The site in question on the bacterial RNA-binding protein YhbY poses a problem of mixed chemistry. Neighboring leucines at the end of a helix form a small greasy patch among acidic and basic side chains. A binder, here a nanobody, has to cover that patch while accommodating charged groups that are costly to strip of water.

Target sequence: MDELEGFQRRHLRSLAHPLRPVVMIGKEGLTEAVLAKTDQELLAHELIKVRFGDWKEEKRALLAEMAEKLLAEVVGVVGHVGILFRQNREPKKRKIRVPARPRAQAGRAGGGGGAGS

Starting nanobody: EVQLVESGGGLVQAGDSLRLSCTASGRTLSNLYVAWFRQAPGKEREFVSVIKPSDGSTDYADSVRGRFSISADSAKNTVYLQMNSLKPEDTAVYYCAVIPAVGPVNYRRPDVYYHWGQGTQVTVSS

All structures and outcomes below are predictions, with no experimental measurement behind them. Numbering runs sequentially along each chain and follows no antibody scheme.

At the start, target Leu71 is surrounded by binder Arg27 and Leu32 from the CDR1 loop and Pro100, Tyr114 and His115 from CDR3. Target Glu68, Lys69, Arg86 and Arg89 supply much of the charged rim. Each round mutates the baseline, meaning the best design so far, and is judged against it.

## Round 1: positions 27 and 113

In p.Arg27Gln/p.Tyr113Phe, the outgoing arginine lies against target Glu68 and Leu71 and hydrogen-bonds to the Ala67 backbone, while the CDR3 tyrosine only grazes target Arg89. Computed binding goes down sharply. No reliable bound arrangement emerges, and the damage cannot be assigned to either mutation.

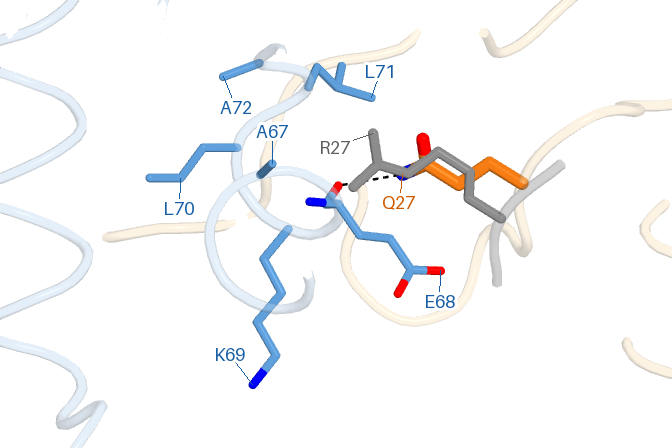
The site of p.Arg27Gln, with the old side chain in gray, the new one in orange and target Ala67 through Ala72 in blue. These views use one predicted model apiece and draw its polar contacts as dashes; the text goes by what most predictions agree on, which may be fewer bonds.

## Round 2: position 100

Binder Pro100 rests on target Leu70 and Leu71, and p.Pro100Phe puts an aromatic ring in its place. The mutation is expected to reduce affinity greatly. The nanobody cannot be placed with confidence, perhaps because CDR3 depends on proline's compact shape or restricted backbone.

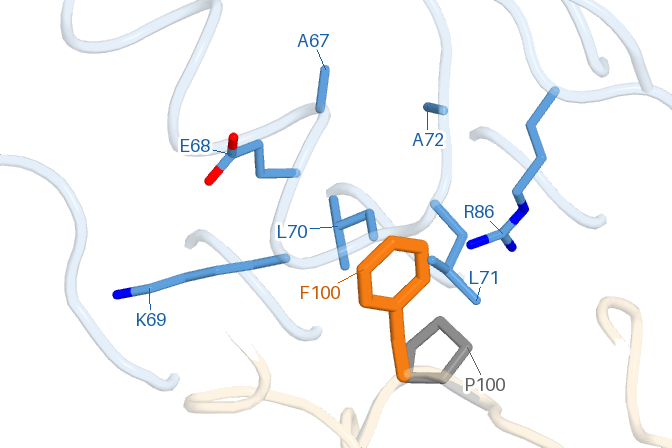
The p.Pro100Phe variant laid onto the baseline pose, near target Leu70 and Leu71.

## Round 3: position 114

The mutation p.Tyr114Gln removes a CDR3 ring that contacts target Leu71, Arg86 and Arg89 and hydrogen-bonds to Arg86. The modelled interface deteriorates. Glutamine keeps only the Arg89 contact, and a new touch between binder Val2 and target Leu71 apparently fails to compensate.

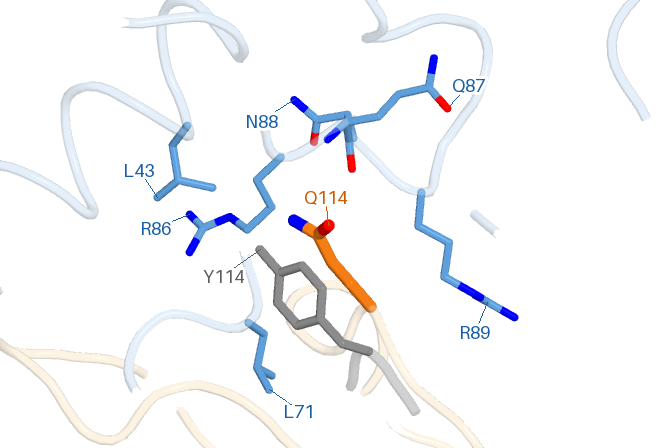
A close view of p.Tyr114Gln with target Leu71, Arg86 and Arg89.

## Round 4: position 99

Binder Ile99, in CDR3, just brushes target Leu71, and p.Ile99Met makes it unbranched and more flexible. This is predicted to boost binding, and Met99 joins the baseline. Methionine touches Leu71 just as lightly, so its own contacts do not explain the gain.

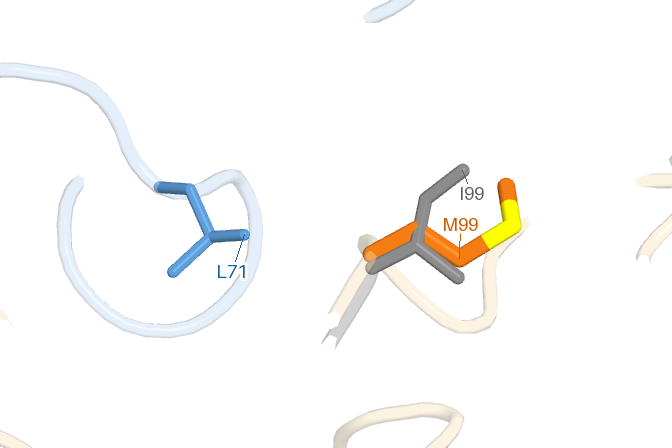
The site of p.Ile99Met beside target Leu71.

## Round 5: position 114

With p.Tyr114Ser, a small polar side chain replaces the ring lying across target Leu71, Arg86 and Arg89. Computed binding holds about level, and the baseline keeps tyrosine.

Serine contacts only Arg86. Binder Arg27 loses the bonds it makes in this baseline, to the target Ala67 and Ala72 backbones and the Glu73 carboxylate. New contacts, of binder Val102 with target Ala36 and binder Trp116 with target Arg89, may offset these losses.

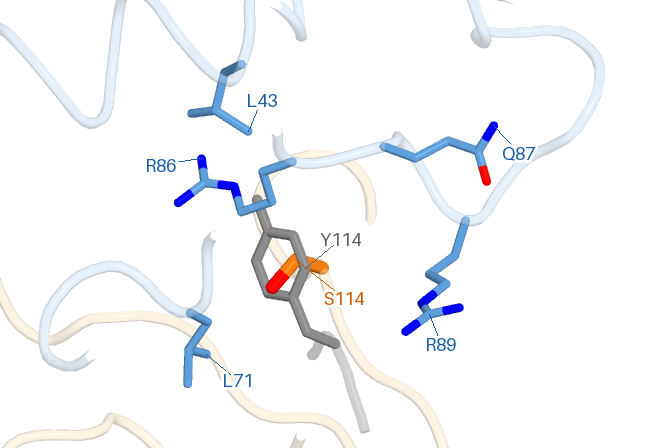
Target Leu71, Arg86 and Arg89 around p.Tyr114Ser.

## Round 6: position 114

Now p.Tyr114Gln is made alongside Met99, again removing the tyrosine that meets target Leu71, Arg86 and Arg89. It is predicted to diminish binding. Glutamine retains the Leu71 contact and Arg86 hydrogen bond, but Arg89 loses both this residue and its bond to the binder's Asp111 backbone. Since serine is tolerated, loss of the ring alone is an unlikely explanation.

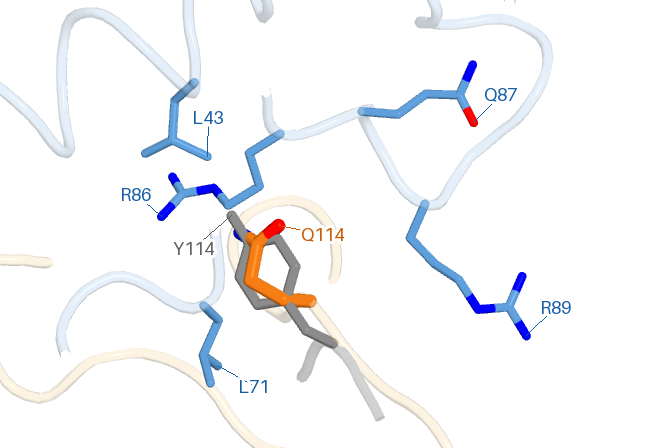
The mutation p.Tyr114Gln facing target Leu71, Arg86 and Arg89.

## Round 7: positions 98 and 113

The pair p.Val98Phe/p.Tyr113Phe alters CDR3 residues with only glancing contacts, to target Leu71 and Arg89 respectively. The modelled interface deteriorates severely, leaving no dependable pose. A ring at 98 might crowd its neighbors, or the hydroxyl at 113 might support the loop, but this round cannot separate the two.

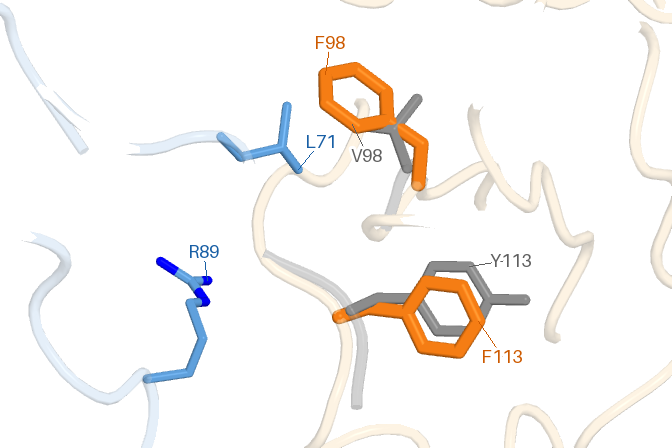
Both sites of p.Val98Phe/p.Tyr113Phe, with target Leu71 and Arg89.

## Round 8: position 31

In CDR1, Asn31 sits against target Lys69, and p.Asn31Trp greatly enlarges it. Computed binding goes up, so Trp31 is carried forward. Its partner is still Lys69. An indole can lie along lysine's hydrocarbon stem, which may help here, although no new partner accounts for the gain.

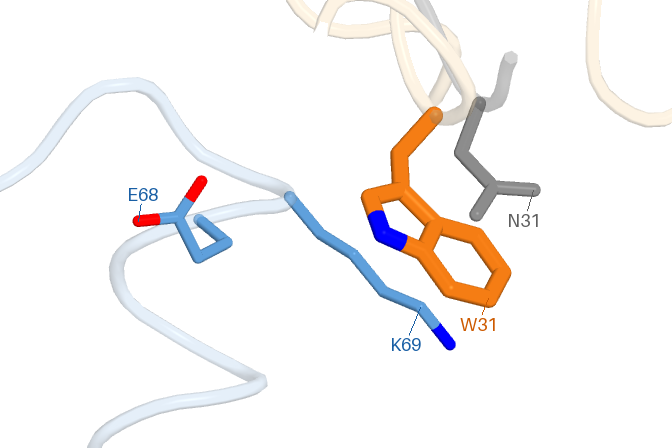
The site of p.Asn31Trp next to target Glu68 and Lys69.

## Round 9: position 100

The mutation p.Pro100Ser makes the residue covering target Leu70 and Leu71 polar and flexible. It is expected to reduce affinity steeply. Serine keeps Leu70 and hydrogen-bonds to the target Lys69 backbone but loses Leu71, while binder Val102 reaches target Leu35. With both a larger and a smaller replacement faring badly, proline's particular fit and rigidity probably matter.

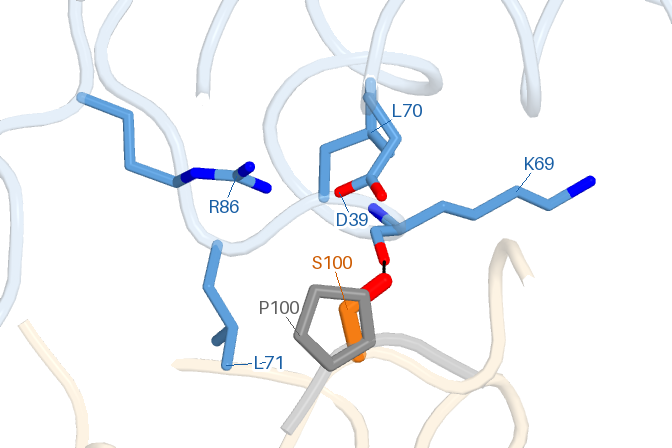
A view of p.Pro100Ser with target Lys69, Leu70 and Leu71.

## Round 10: positions 27 and 114

Next comes p.Arg27Asn/p.Tyr114Leu. Binder Arg27 currently touches target Leu71, hydrogen-bonds to the Ala67 and Ala72 backbones and forms a salt bridge with Glu73. Binder Tyr114 spans target Leu71, Arg86 and Arg89. The modelled interface improves, and both mutations enter the baseline.

Asn27 bonds to the target Glu68 backbone and lies against Glu68 and Leu71, while Leu114 covers target Leu71 and Arg86. The binder's Glu1 and Val2 now engage target Met1 and Leu71, respectively, and its Asp111 releases target Arg89. The rearranged packing may outweigh the polar bonds given up, though neither mutation can take the credit alone.

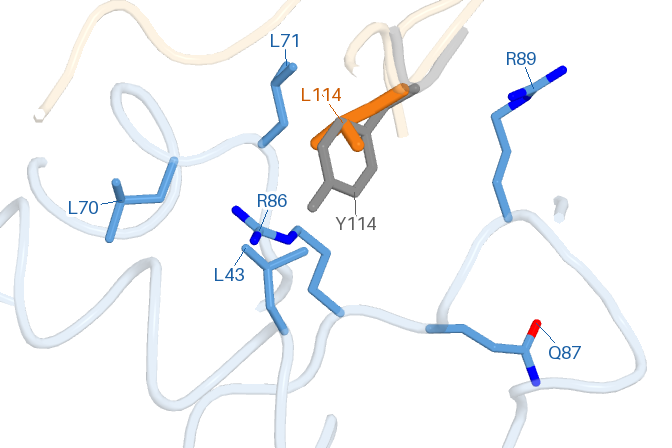
The p.Tyr114Leu mutation among target Leu71, Arg86 and Arg89.

## Round 11: positions 27 and 111

In p.Asn27His/p.Asp111Thr, the asparagine being replaced bonds to the target Glu68 backbone, whereas the CDR3 aspartate has no lasting target partner. Computed binding goes down. Histidine still touches target Glu68 and Leu71 but lacks the hydrogen bond, and binder Val2 leaves Leu71. Those losses are plausible causes, although Thr111 may contribute.

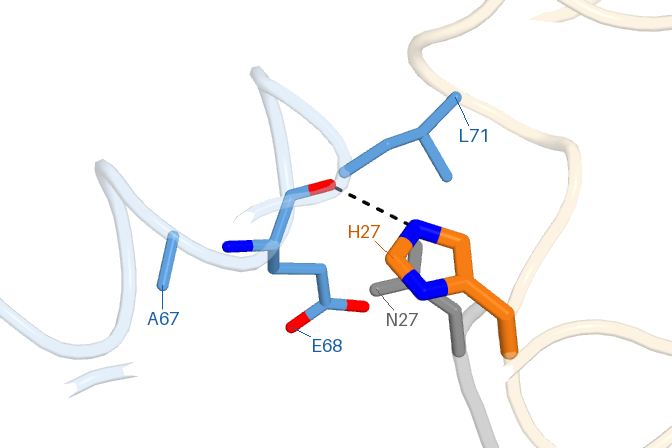
Target Ala67, Glu68 and Leu71 beside p.Asn27His.

## Round 12: position 31

The reversion p.Trp31Asn removes the indole resting on target Lys69. Expected affinity is essentially unchanged, and Trp31 stays. Asparagine also contacts Lys69, while binder Glu1 lets go of target Met1 and binder Arg45 nears the like-charged target Arg89. Tryptophan's earlier advantage therefore seems to depend on the surrounding sequence.

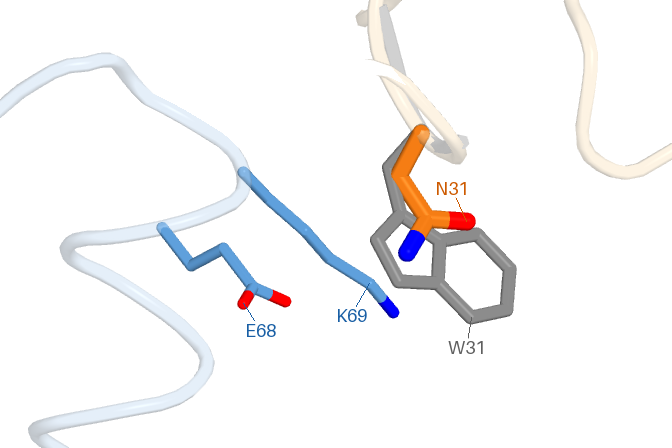
The reversion p.Trp31Asn near target Glu68 and Lys69.

## Round 13: position 31

With p.Trp31Ile, the ring against target Lys69 gives way to a branched aliphatic group. This is predicted to diminish binding drastically, and no convincing complex forms. Both asparagine and tryptophan are accepted here, so the trouble may be isoleucine's branching next to the backbone.

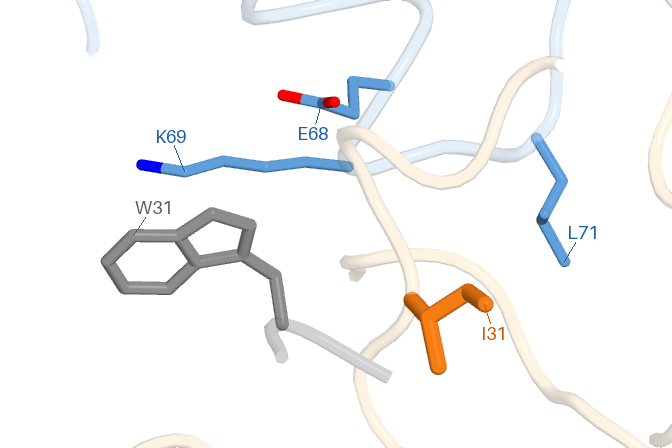
The p.Trp31Ile variant superimposed on the baseline pose, with target Glu68, Lys69 and Leu71.

## Round 14: positions 27 and 98

The pair p.Asn27Phe/p.Val98Phe replaces the asparagine bonded to target Glu68 and a valine that now sits against target Leu71. Computed binding goes down a long way. The pose is too uncertain to read contacts from. Crowding near Leu71 is one possibility, and Phe27 also has no side-chain donor for the hydrogen bond.

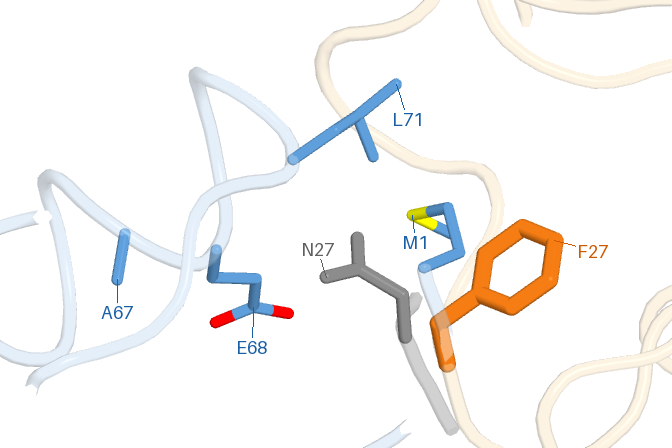
The site of p.Asn27Phe with target Met1, Glu68 and Leu71.

## Round 15: positions 32 and 114

Both leucines changed by p.Leu32Phe/p.Leu114Gln contact target Leu71, and Leu114 also meets target Arg86. The modelled interface deteriorates badly.

The new residues keep those partners, and the Gln114 backbone bonds to target Arg89. However, binder Asn27 and Thr28 lose their packing against target Glu68, Asn27 also leaves Leu71, and binder Asp111 approaches the like-charged target Glu90. A displaced CDR1 may be responsible, with either mutation contributing.

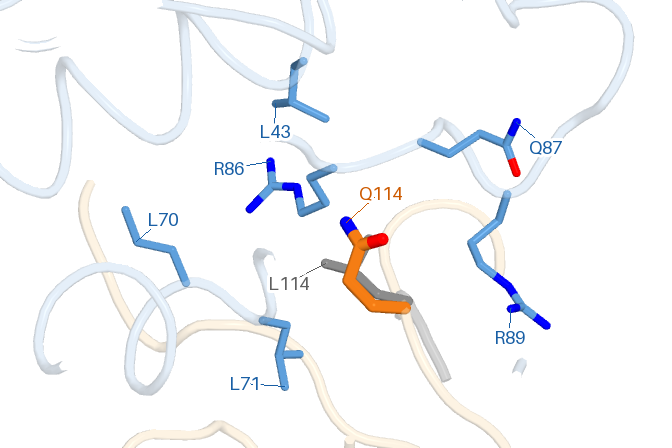
A close view of p.Leu114Gln with target Leu71, Arg86 and Arg89.

## Round 16: position 102

Binder Val102, in CDR3, nestles against target Leu35, Ala36, Asp39 and Leu70, and p.Val102Trp adds considerable bulk. It is expected to reduce affinity.

Tryptophan trades Ala36 and Asp39 for target Lys69 and Glu32, hydrogen-bonding to the latter. Binder Pro104 gains target Leu43, while binder Glu1 loses its bond to target Met1. The indole probably fits poorly in the space valine occupies.

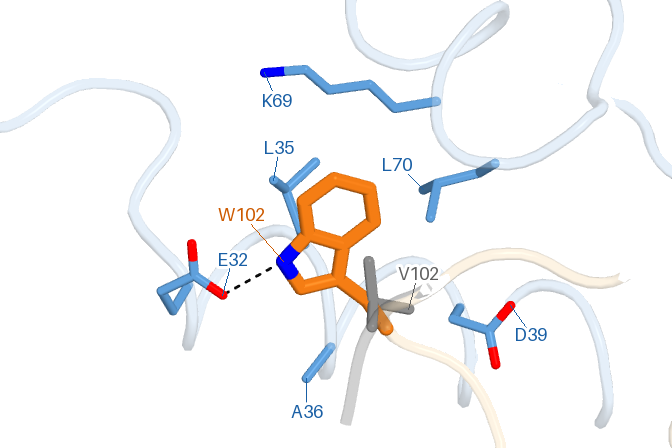
The mutation p.Val102Trp among target Glu32, Leu35, Ala36, Asp39 and Leu70.

## Round 17: position 98

The single mutation p.Val98Tyr places a phenol where valine meets target Leu71. It is predicted to diminish binding severely, with no trustworthy pose remaining. Together with the pairs containing Phe98, this suggests that the base of CDR3 lacks room for an aromatic ring at this position.

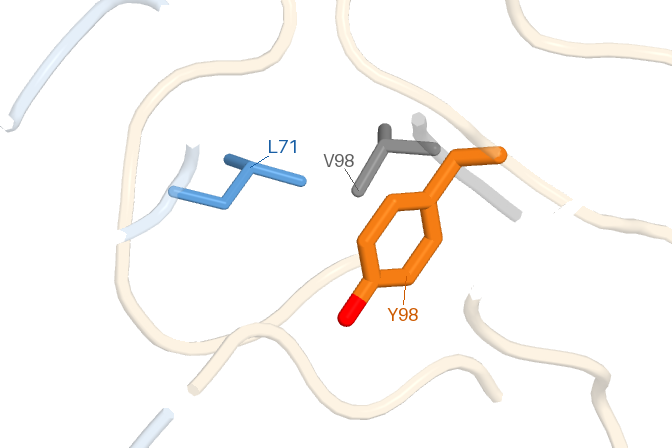
Target Leu71 beside p.Val98Tyr.

## Round 18: positions 113 and 114

In p.Tyr113Glu/p.Leu114Ile, the old tyrosine skims target Arg89 and the old leucine covers target Leu71 and Arg86. Computed binding goes down heavily.

Glu113 now contacts all of these and forms a salt bridge with Arg89, which also bonds to binder His115. Ile114 merely grazes Arg89, and binder Asn27 loses Leu71. The loop seems to shift, setting a carboxylate against the greasy patch, though the mutations are not tested separately.

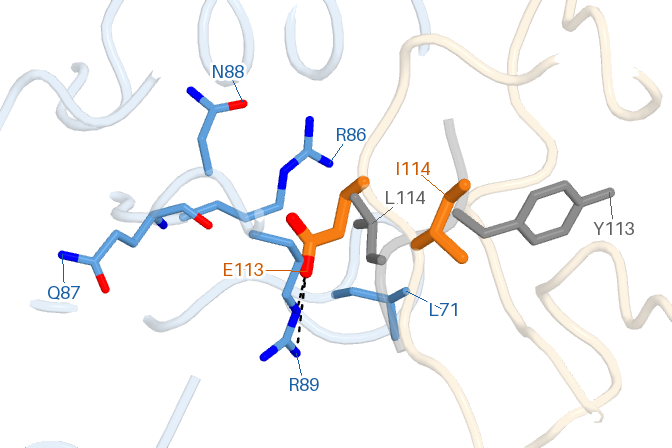
The sites of p.Tyr113Glu/p.Leu114Ile, with the old binder laid onto the new pose near target Leu71, Arg86 and Arg89.

## The resulting design

The best design is the baseline set in round 10, carrying p.Arg27Asn/p.Asn31Trp/p.Ile99Met/p.Tyr114Leu. Its predicted binding is far better than that of the starting nanobody, and its interface is modelled with confidence.

Final sequence: EVQLVESGGGLVQAGDSLRLSCTASGNTLSWLYVAWFRQAPGKEREFVSVIKPSDGSTDYADSVRGRFSISADSAKNTVYLQMNSLKPEDTAVYYCAVMPAVGPVNYRRPDVYLHWGQGTQVTVSS

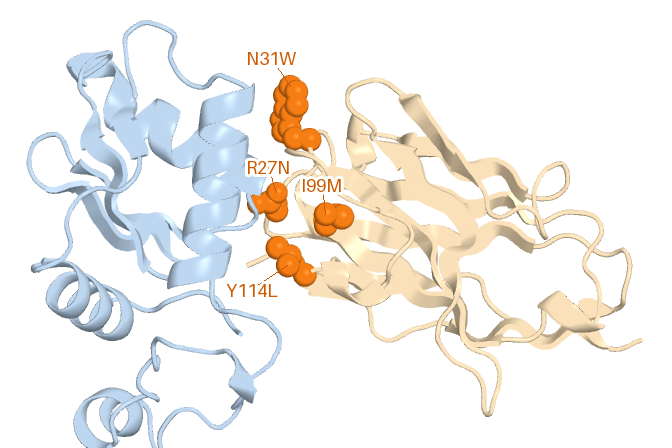
The whole final complex, with the target in pale blue, the binder in pale orange and the mutated side chains as orange spheres.

## What YhbY asks of a binder

The predictions favor a close-fitting, largely nonpolar collar around target Leu71, built from binder Val2, Asn27, Leu32, Val98, Pro100, Leu114 and His115. The clearest preferences are for proline at 100, a compact side chain at 98, and valine over tryptophan at 102, facing target Leu35 and Ala36. Methionine is favored over isoleucine at 99 despite scant contact.

Toward the rim, the models prefer a short hydrogen-bond donor at 27, reaching the target Glu68 backbone, paired with leucine at 114 against target Leu71 and Arg86. Position 31, over target Lys69, takes tryptophan or asparagine.

The predictions argue against aromatic bulk at 98, 100 and 102, serine at 100, isoleucine at 31 and glutamine at 114. Binder Tyr113 is best kept, although it is only ever changed alongside another residue. An added hydrogen bond or salt bridge does not appear to repay disturbed packing around the target's leucines.